The starting design is an 89-residue helical minibinder against a bacterial DUF5615 domain-containing protein. Its first helix lies across several target loops and reaches a helical patch, while the loop before its fourth helix provides a second foothold.

Target sequence: MKFCVDECCNIELVRHLRLEGHDVLYIAQYKPGTIDNEILLKAFNEKRILITEDKDFGELVHRLKKPAYGIVFLRFEVHERHLKWPRLKQLIDRYEAKLEGHFVVVDNQKFRFRPLKT

Starting design: MKMTYDDLYKFYNEYKRARKKLLSKGGSPAAYYRMLDKFMEKVKKKGYDAEAFLDFLYEESKPDAETLRRLVEEFYNKYKAGDVDSLLQ

Folding the sequences together gives this model.
Amino acid sequence: MKFCVDECCNIELVRHLRLEGHDVLYIAQYKPGTIDNEILLKAFNEKRILITEDKDFGELVHRLKKPAYGIVFLRFEVHERHLKWPRLKQLIDRYEAKLEGHFVVVDNQKFRFRPLKT
Amino acid sequence: MKMTYDDLYKFYNEYKRARKKLLSKGGSPAAYYRMLDKFMEKVKKKGYDAEAFLDFLYEESKPDAETLRRLVEEFYNKYKAGDVDSLLQ
């Protein structure tokens, strides 16, 4: 799959995704400090699922109706950081076909899917 | 105080948020060095080993874009030499 990973995500998540054979644009390697609107637009234009830990992307797509190809929002505490990859891998392995067109909240226990709409 | 990996990642996450905010506003190298200097003082004032955090930050920044990597390396070298003030001018 093709992903865009927000700069606030840890590089270890990117390394795992690349080892699985995914095409990953990592903002900290591409252009650190890229604002959220530009990240979202670049991911949309390149057909990349955006992976982020920044809740502000929810406002952009739900309230402000900005276009998005798909979003995965990782919601973990610092002491849960080792669970980020296993949970993301489970999401991808089980629900790959459902990522496009959805805003997905991932935590230790649940996957919550919300359709992206105009 | 000795930093755990949880402490290191906590401060690193805070640093990355501060960095994103600064760079999104078109922050200069001097503004970036001032932000890092203030952050190192924050770590010290909370009683943590700021040098251990800087070592961690330097290593974690190696896969970043070259422009950012150079800024971090310059700050790292000056901090280790006790000469951060030369960057703040």
């Amino acid at each position: 799959m093709k992903f865009c990973v927000d700069e606030c995500c840890n590089i270890e998540l990117v390394r795992h995704l690349r080892l699985e054979g995914h095409d990953v644009l990592y903002i900290a390697q591409y252009k650190p400090g890229t604002i959220d609107n530009e990240i979202l637009l670049k991911a949309f234009n390149e057909k990349r699922i955006l992976i982020t830990e920044d809740k502000d992307f929810g406002e952009l797509v739900h309230r402000l109706k900005k276009p998005a190809y798909g979003i995965v929002f990782l919601r973990f505490e610092v002491h849960e950081r080792h669970l980020k990859w296993p949970r993301l891998k489970q999401l991808i392995d089980r629900y790959e076909a459902k990522l496009e067109g959805h805003f997905v909240v991932v935590d230790n226990q649940k996957f919550r899917f919300r359709p992206l709409k105009t | 105080m000795k930093m755990t990996y949880d402490d290191l990642y906590k401060f690193y996450n805070e640093y990355k948020r501060a960095r994103k905010k600064l760079l999104s506003k078109g922050g200069s190298p001097a503004a970036y060095y001032r932000m890092l200097d203030k952050f190192m003082e924050k770590v010290k004032k909370k009683g943590y080993d700021a040098e251990a955090f800087l070592d961690f930050l330097y290593e974690e920044s190696k896969p970043d874009a070259e422009t950012l990597r150079r800024l971090v390396e310059e700050f790292y070298n000056k901090y280790k030499a006790g000469d951060v003030d030369s960057l703040l001018q």

All structures and binding outcomes here are computed, not measured.

On binder helix 1, D6 and Y9 meet target R81, and K16 hydrogen-bonds to target Y26 and the backbone of target E7 and C9. Binder R19 pairs with target E7, and binder K20 with target D6, D36 and D54. Binder L23, A65 and L68 gather around target P32.

## Mutant 1: L68I

The predicted binding call for L68I is a gain over the starting design. This helix 4 position rests against target P32 with either side chain, and binder K16 adds packing against target E7. Isoleucine's branching may fit the proline ring better. L68I is carried forward.

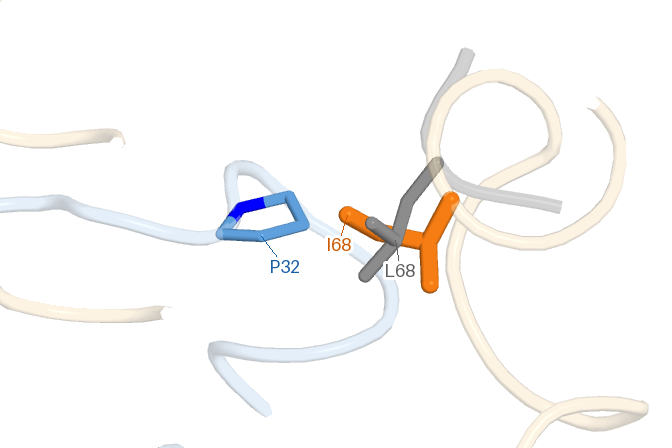
L68I beside target P32, with the old side chain gray, the new one orange and target residues blue. Dashes in these pictures mark polar contacts in a single prediction; some don't hold up in repeat predictions, and the text doesn't count them.

## Mutant 2: K16W

Predicted affinity class for K16W: severely compromised relative to the best design so far. Lysine packs against target E7 and C8 and donates hydrogen bonds around that loop. With tryptophan, the binder cannot be placed reliably, possibly because the ring is too bulky. K16 stays.

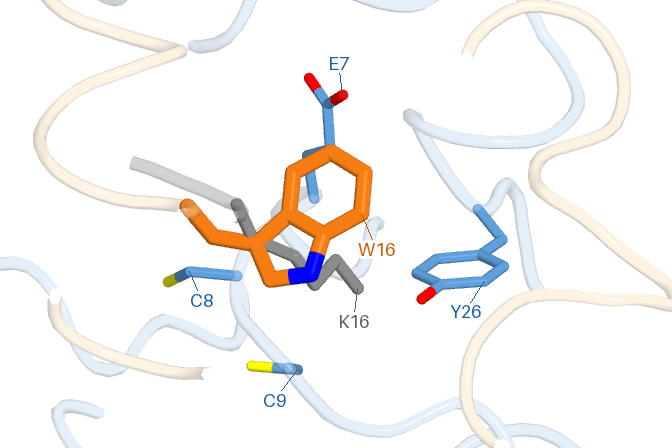
K16W with target E7, C8, C9 and Y26.

## Mutant 3: N13D

Per the model, N13D probably leaves recognition of the target intact. The helix 1 asparagine only grazes target V78, and aspartate finds no lasting partner, suggesting a peripheral position. The substitution is not kept.

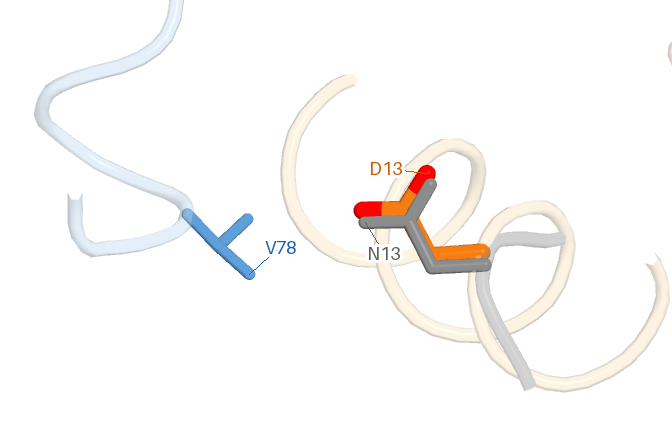
N13D with target V78.

## Mutant 4: K16M

The computed binding call for K16M is a large loss, and no dependable binding arrangement emerges. Methionine approximates lysine's length but lacks the amino group that bonds to the target backbone. A long side chain without that polar tip may suit this loop poorly. K16 stays.

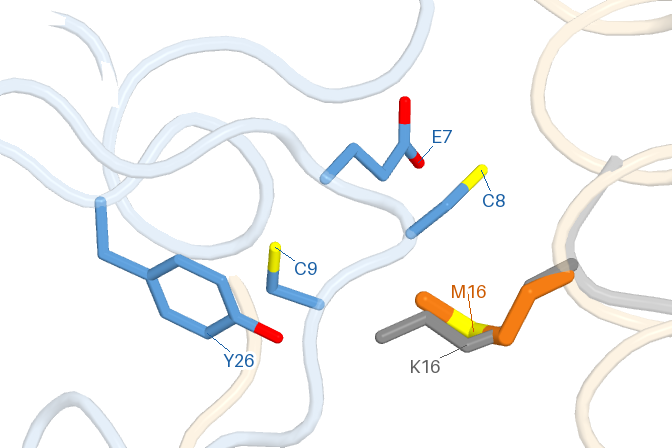
K16M with target E7, C8, C9 and Y26.

## Mutant 5: Y5N and K10F

Expected affinity class for Y5N with K10F: unaltered. Before and after, these helix 1 positions merely brush target R81 and V78, respectively. Neither new side chain appears to engage its neighbor, and neither is kept.

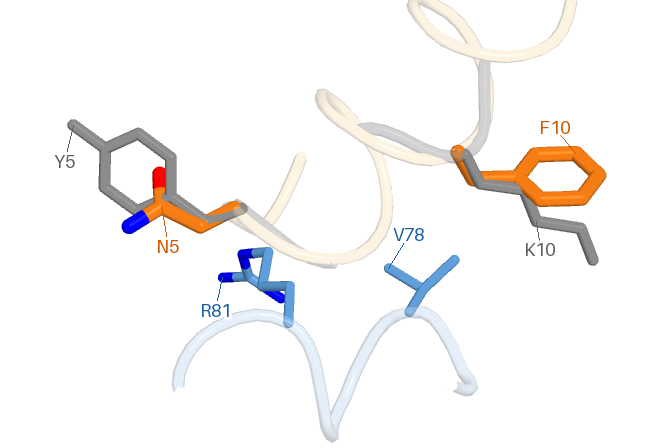
K10F and Y5N with target V78 and R81.

## Mutant 6: D64L

Per the model, D64L probably enhances recognition of the target greatly. The loop aspartate skims target Y26 and A28, and leucine extends that light contact to target I11 and Q29. Replacing a charge beside this largely nonpolar patch may make it easier to bury.

Helix 1 contacts shift too. Binder K10 replaces binder D6 against target V78, binder S24 meets target G33, and binder K16 trades its contacts with target E7 for a backbone hydrogen bond to target C8. The gain may therefore be partly indirect. D64L is carried forward.

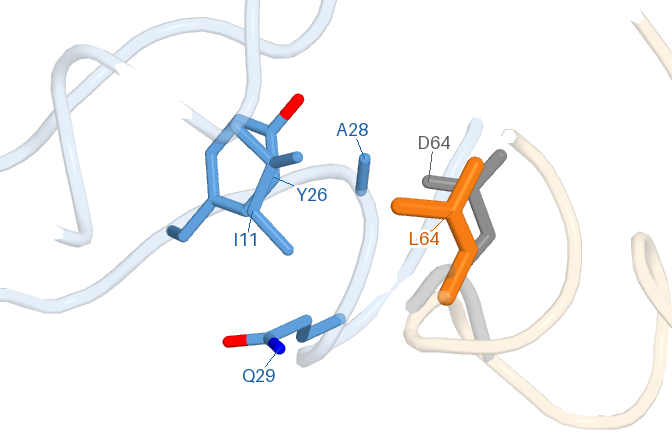
D64L with target I11, Y26, A28 and Q29.

## Mutant 7: R19N

The modelled binding call for R19N is a loss. In the best design so far, this helix 1 arginine lightly touches target E7 and A28; asparagine skims only E7. Losing positive charge near the glutamate may outweigh a hydrogen bond gained between binder E60 and target N10. R19 stays.

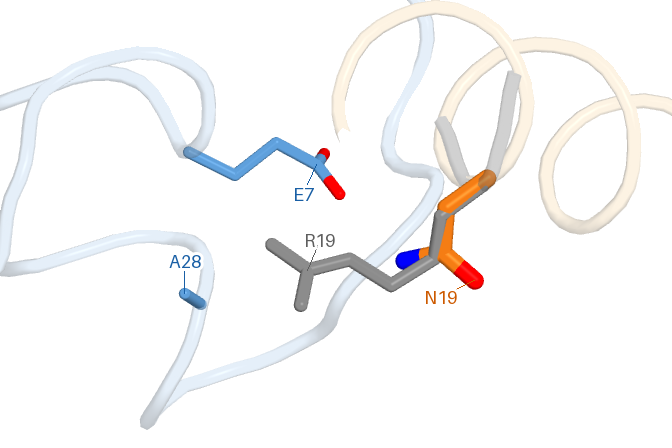
R19N with target E7 and A28.

## Mutant 8: A65T

Predicted affinity class for A65T: unaltered. Threonine preserves the loop's packing against target Q29 and P32 but loses the backbone hydrogen bond to target A28. Elsewhere, binder R19 pairs with target E7 and binder L64 settles against target A28, while binder K20 releases target D54. These changes plausibly cancel. A65 stays.

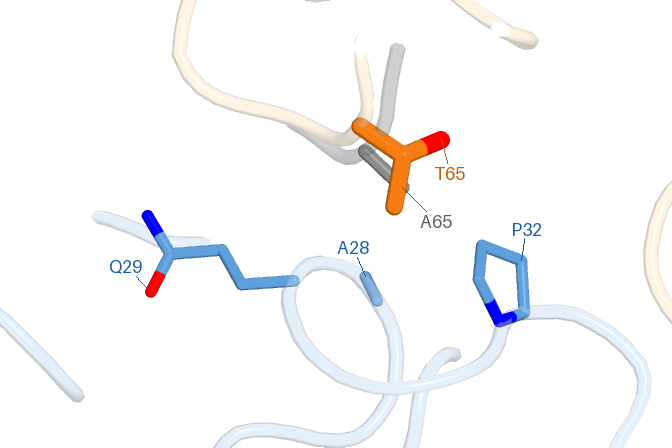
A65T with target A28, Q29 and P32.

## Mutant 9: L64Y

Per the model, L64Y probably impairs recognition of the target severely. Tyrosine presses more firmly against target I11, Y26 and A28 than leucine does, so the contacts alone do not explain the loss. The site may prefer a moderately sized aliphatic group to either a large ring or a charge. L64 stays.

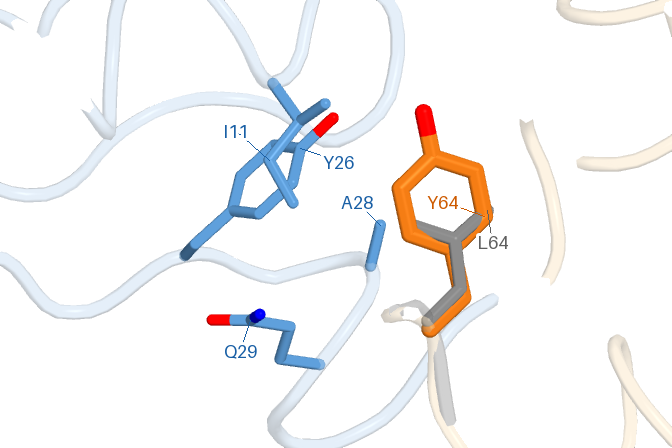
L64Y with target I11, Y26, A28 and Q29.

## Mutant 10: K20A

The predicted binding call for K20A is a loss. From helix 1, lysine lies against target E7 and C8 and forms salt bridges with target D36 and D54. Alanine retains only the E7 contact, likely leaving this acidic cluster without a countercharge. K20 stays.

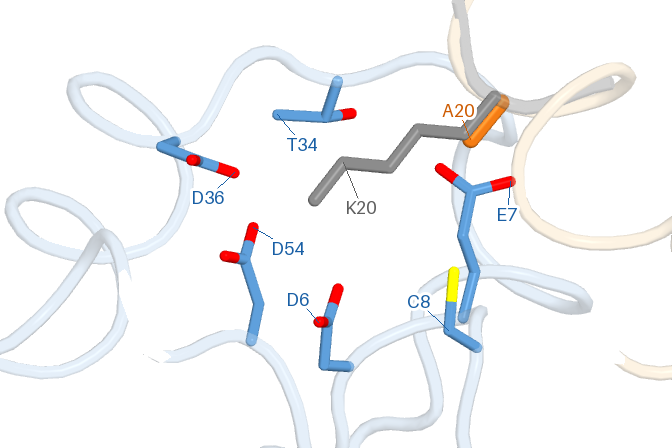
K20A with target D6, E7, C8, T34, D36 and D54.

## Mutant 11: Y5E and T67I

Computed affinity class for Y5E with T67I: improved. Where tyrosine only grazes target R81, glutamate packs against it, forms a salt bridge with it and hydrogen-bonds to target H82. Binder position 67, on helix 4, remains at the fringe of target P32, and binder R19 gains a salt bridge with target E7. The glutamate is the more visible change, but this pairing cannot assign credit. Both substitutions are carried forward.

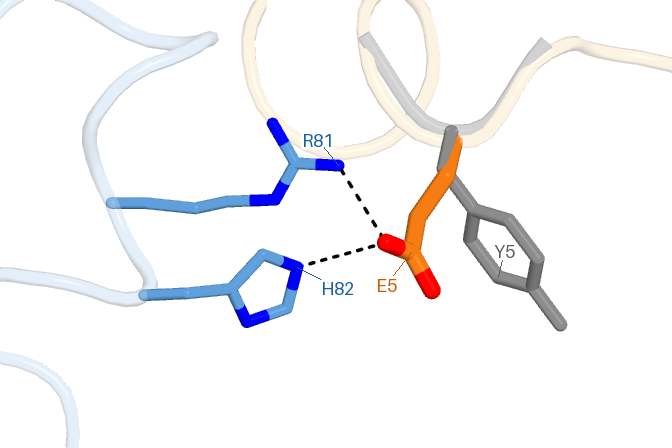
Y5E with target R81 and H82.

## Mutant 12: S24T

Per the model, S24T probably leaves recognition unchanged. The helix 1 serine rests on target G33, whereas threonine hydrogen-bonds to that backbone and reaches target I35. Binder K20 also gains contact with target C8. Losses may offset this: binder E5 gives up its bond to target H82, and binder R19 its salt bridge. S24 stays.

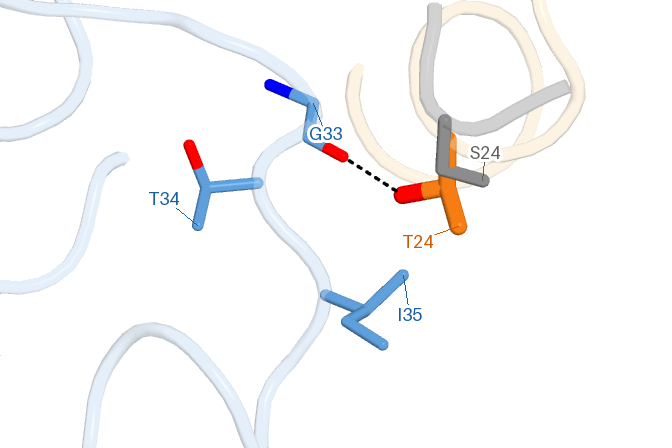
S24T with target G33, T34 and I35.

## Mutant 13: K16V

The computed binding call for K16V is no change. Valine loses lysine's hydrogen bond to the target C8 backbone but packs against target E7 and C8. Binder Y12 gains a hydrogen bond to target N10, and binder R19 leans on target E7. A compact side chain thus seems able to replace the charge, at least in this background. K16V is not kept.

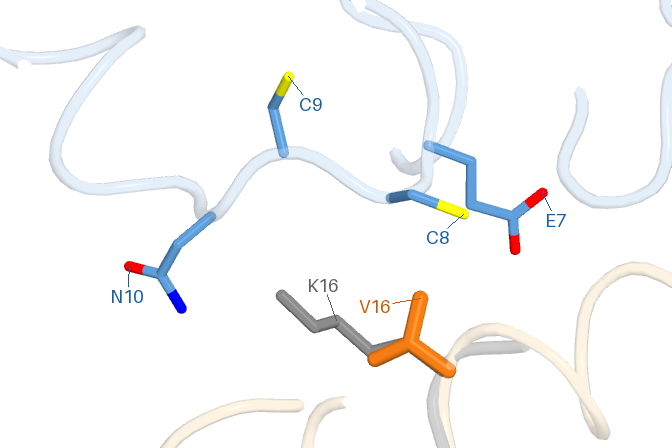
K16V with target E7, C8, C9 and N10.

## Mutant 14: K16W

Expected affinity class for K16W, now in a design carrying L64, E5 and I67: severely compromised. Tryptophan still contacts target C8 but loses the backbone hydrogen bond, and binder S24 comes away from target G33. Since valine loses the same bond without penalty, bulk is the likelier problem. K16 stays.

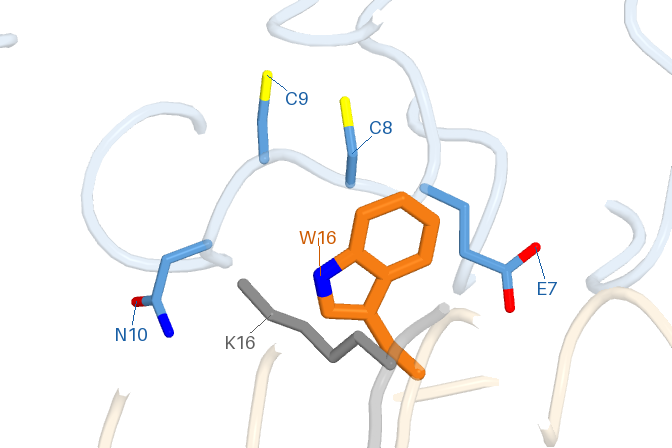
K16W with target E7, C8, C9 and N10.

## Mutant 15: E5Q

Per the model, E5Q probably preserves recognition of the target. Glutamine only brushes target R81, giving up the salt bridge and the hydrogen bond to target H82. This cautions against attributing the gain from Y5E with T67I to those bonds alone. E5 stays.

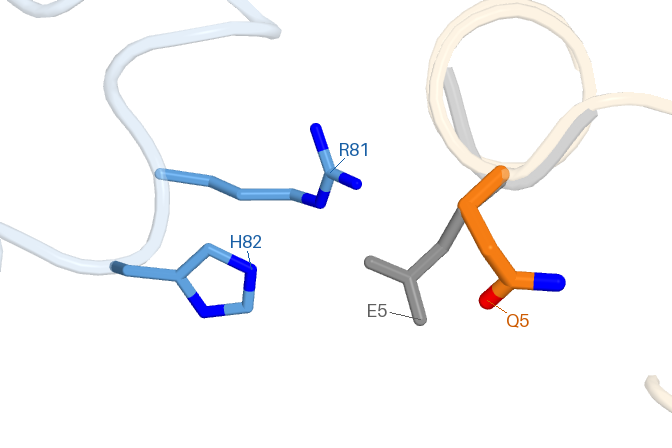
E5Q with target R81 and H82.

## Mutant 16: K16V and L23T

The modelled binding call for K16V with L23T is a loss. Valine again lies against target E7 and C8, and binder Y12 again bonds to target N10. On helix 1, threonine keeps leucine's contact with target P32 and adds target G33. Because K16V alone is neutral, the loss points to L23T or the combination; a smaller, more polar residue may cover the proline less well. Neither is kept.

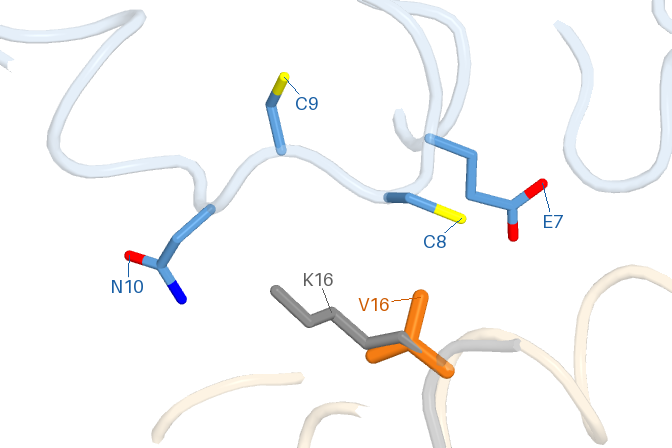
K16V with target E7, C8, C9 and N10.

## The best design overall

The top-ranked design carries Y5E, D64L, T67I and L68I. It is predicted to bind far better than the starting design, with a confidently modelled interface.

Final sequence: MKMTEDDLYKFYNEYKRARKKLLSKGGSPAAYYRMLDKFMEKVKKKGYDAEAFLDFLYEESKPLAEIIRRLVEEFYNKYKAGDVDSLLQ

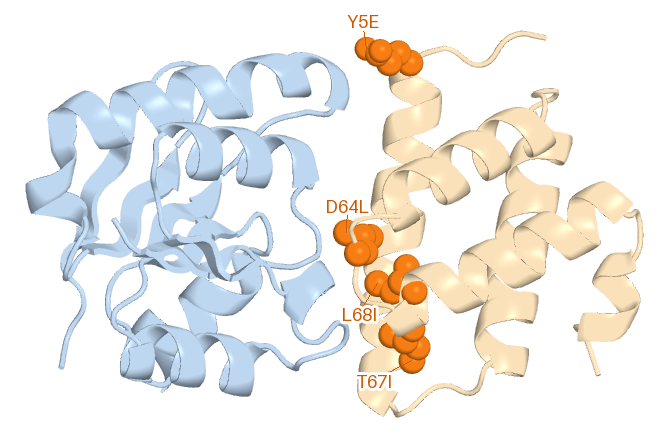
The final complex, with the target pale blue, the binder pale orange and side chains that differ from the start as orange spheres.

## What this target wants

The predictions favor positive charge at binder positions 19 and 20, facing the target's acidic D6, E7, D36 and D54. Binder position 16, against target C8, accepts lysine or, in the one background examined, compact valine.

They also favor aliphatic side chains at the nonpolar patches: leucine at binder position 64 near target I11, Y26 and A28, and isoleucine at 68 and probably leucine at 23 around target P32. Binder E5, D6 and Y9 meet target R81, though glutamine serves about as well at position 5.

The changes to avoid, by these predictions, are tryptophan or methionine at binder position 16, aspartate or tyrosine at 64, short neutral residues at 19 or 20, and threonine at 23 alongside valine at 16.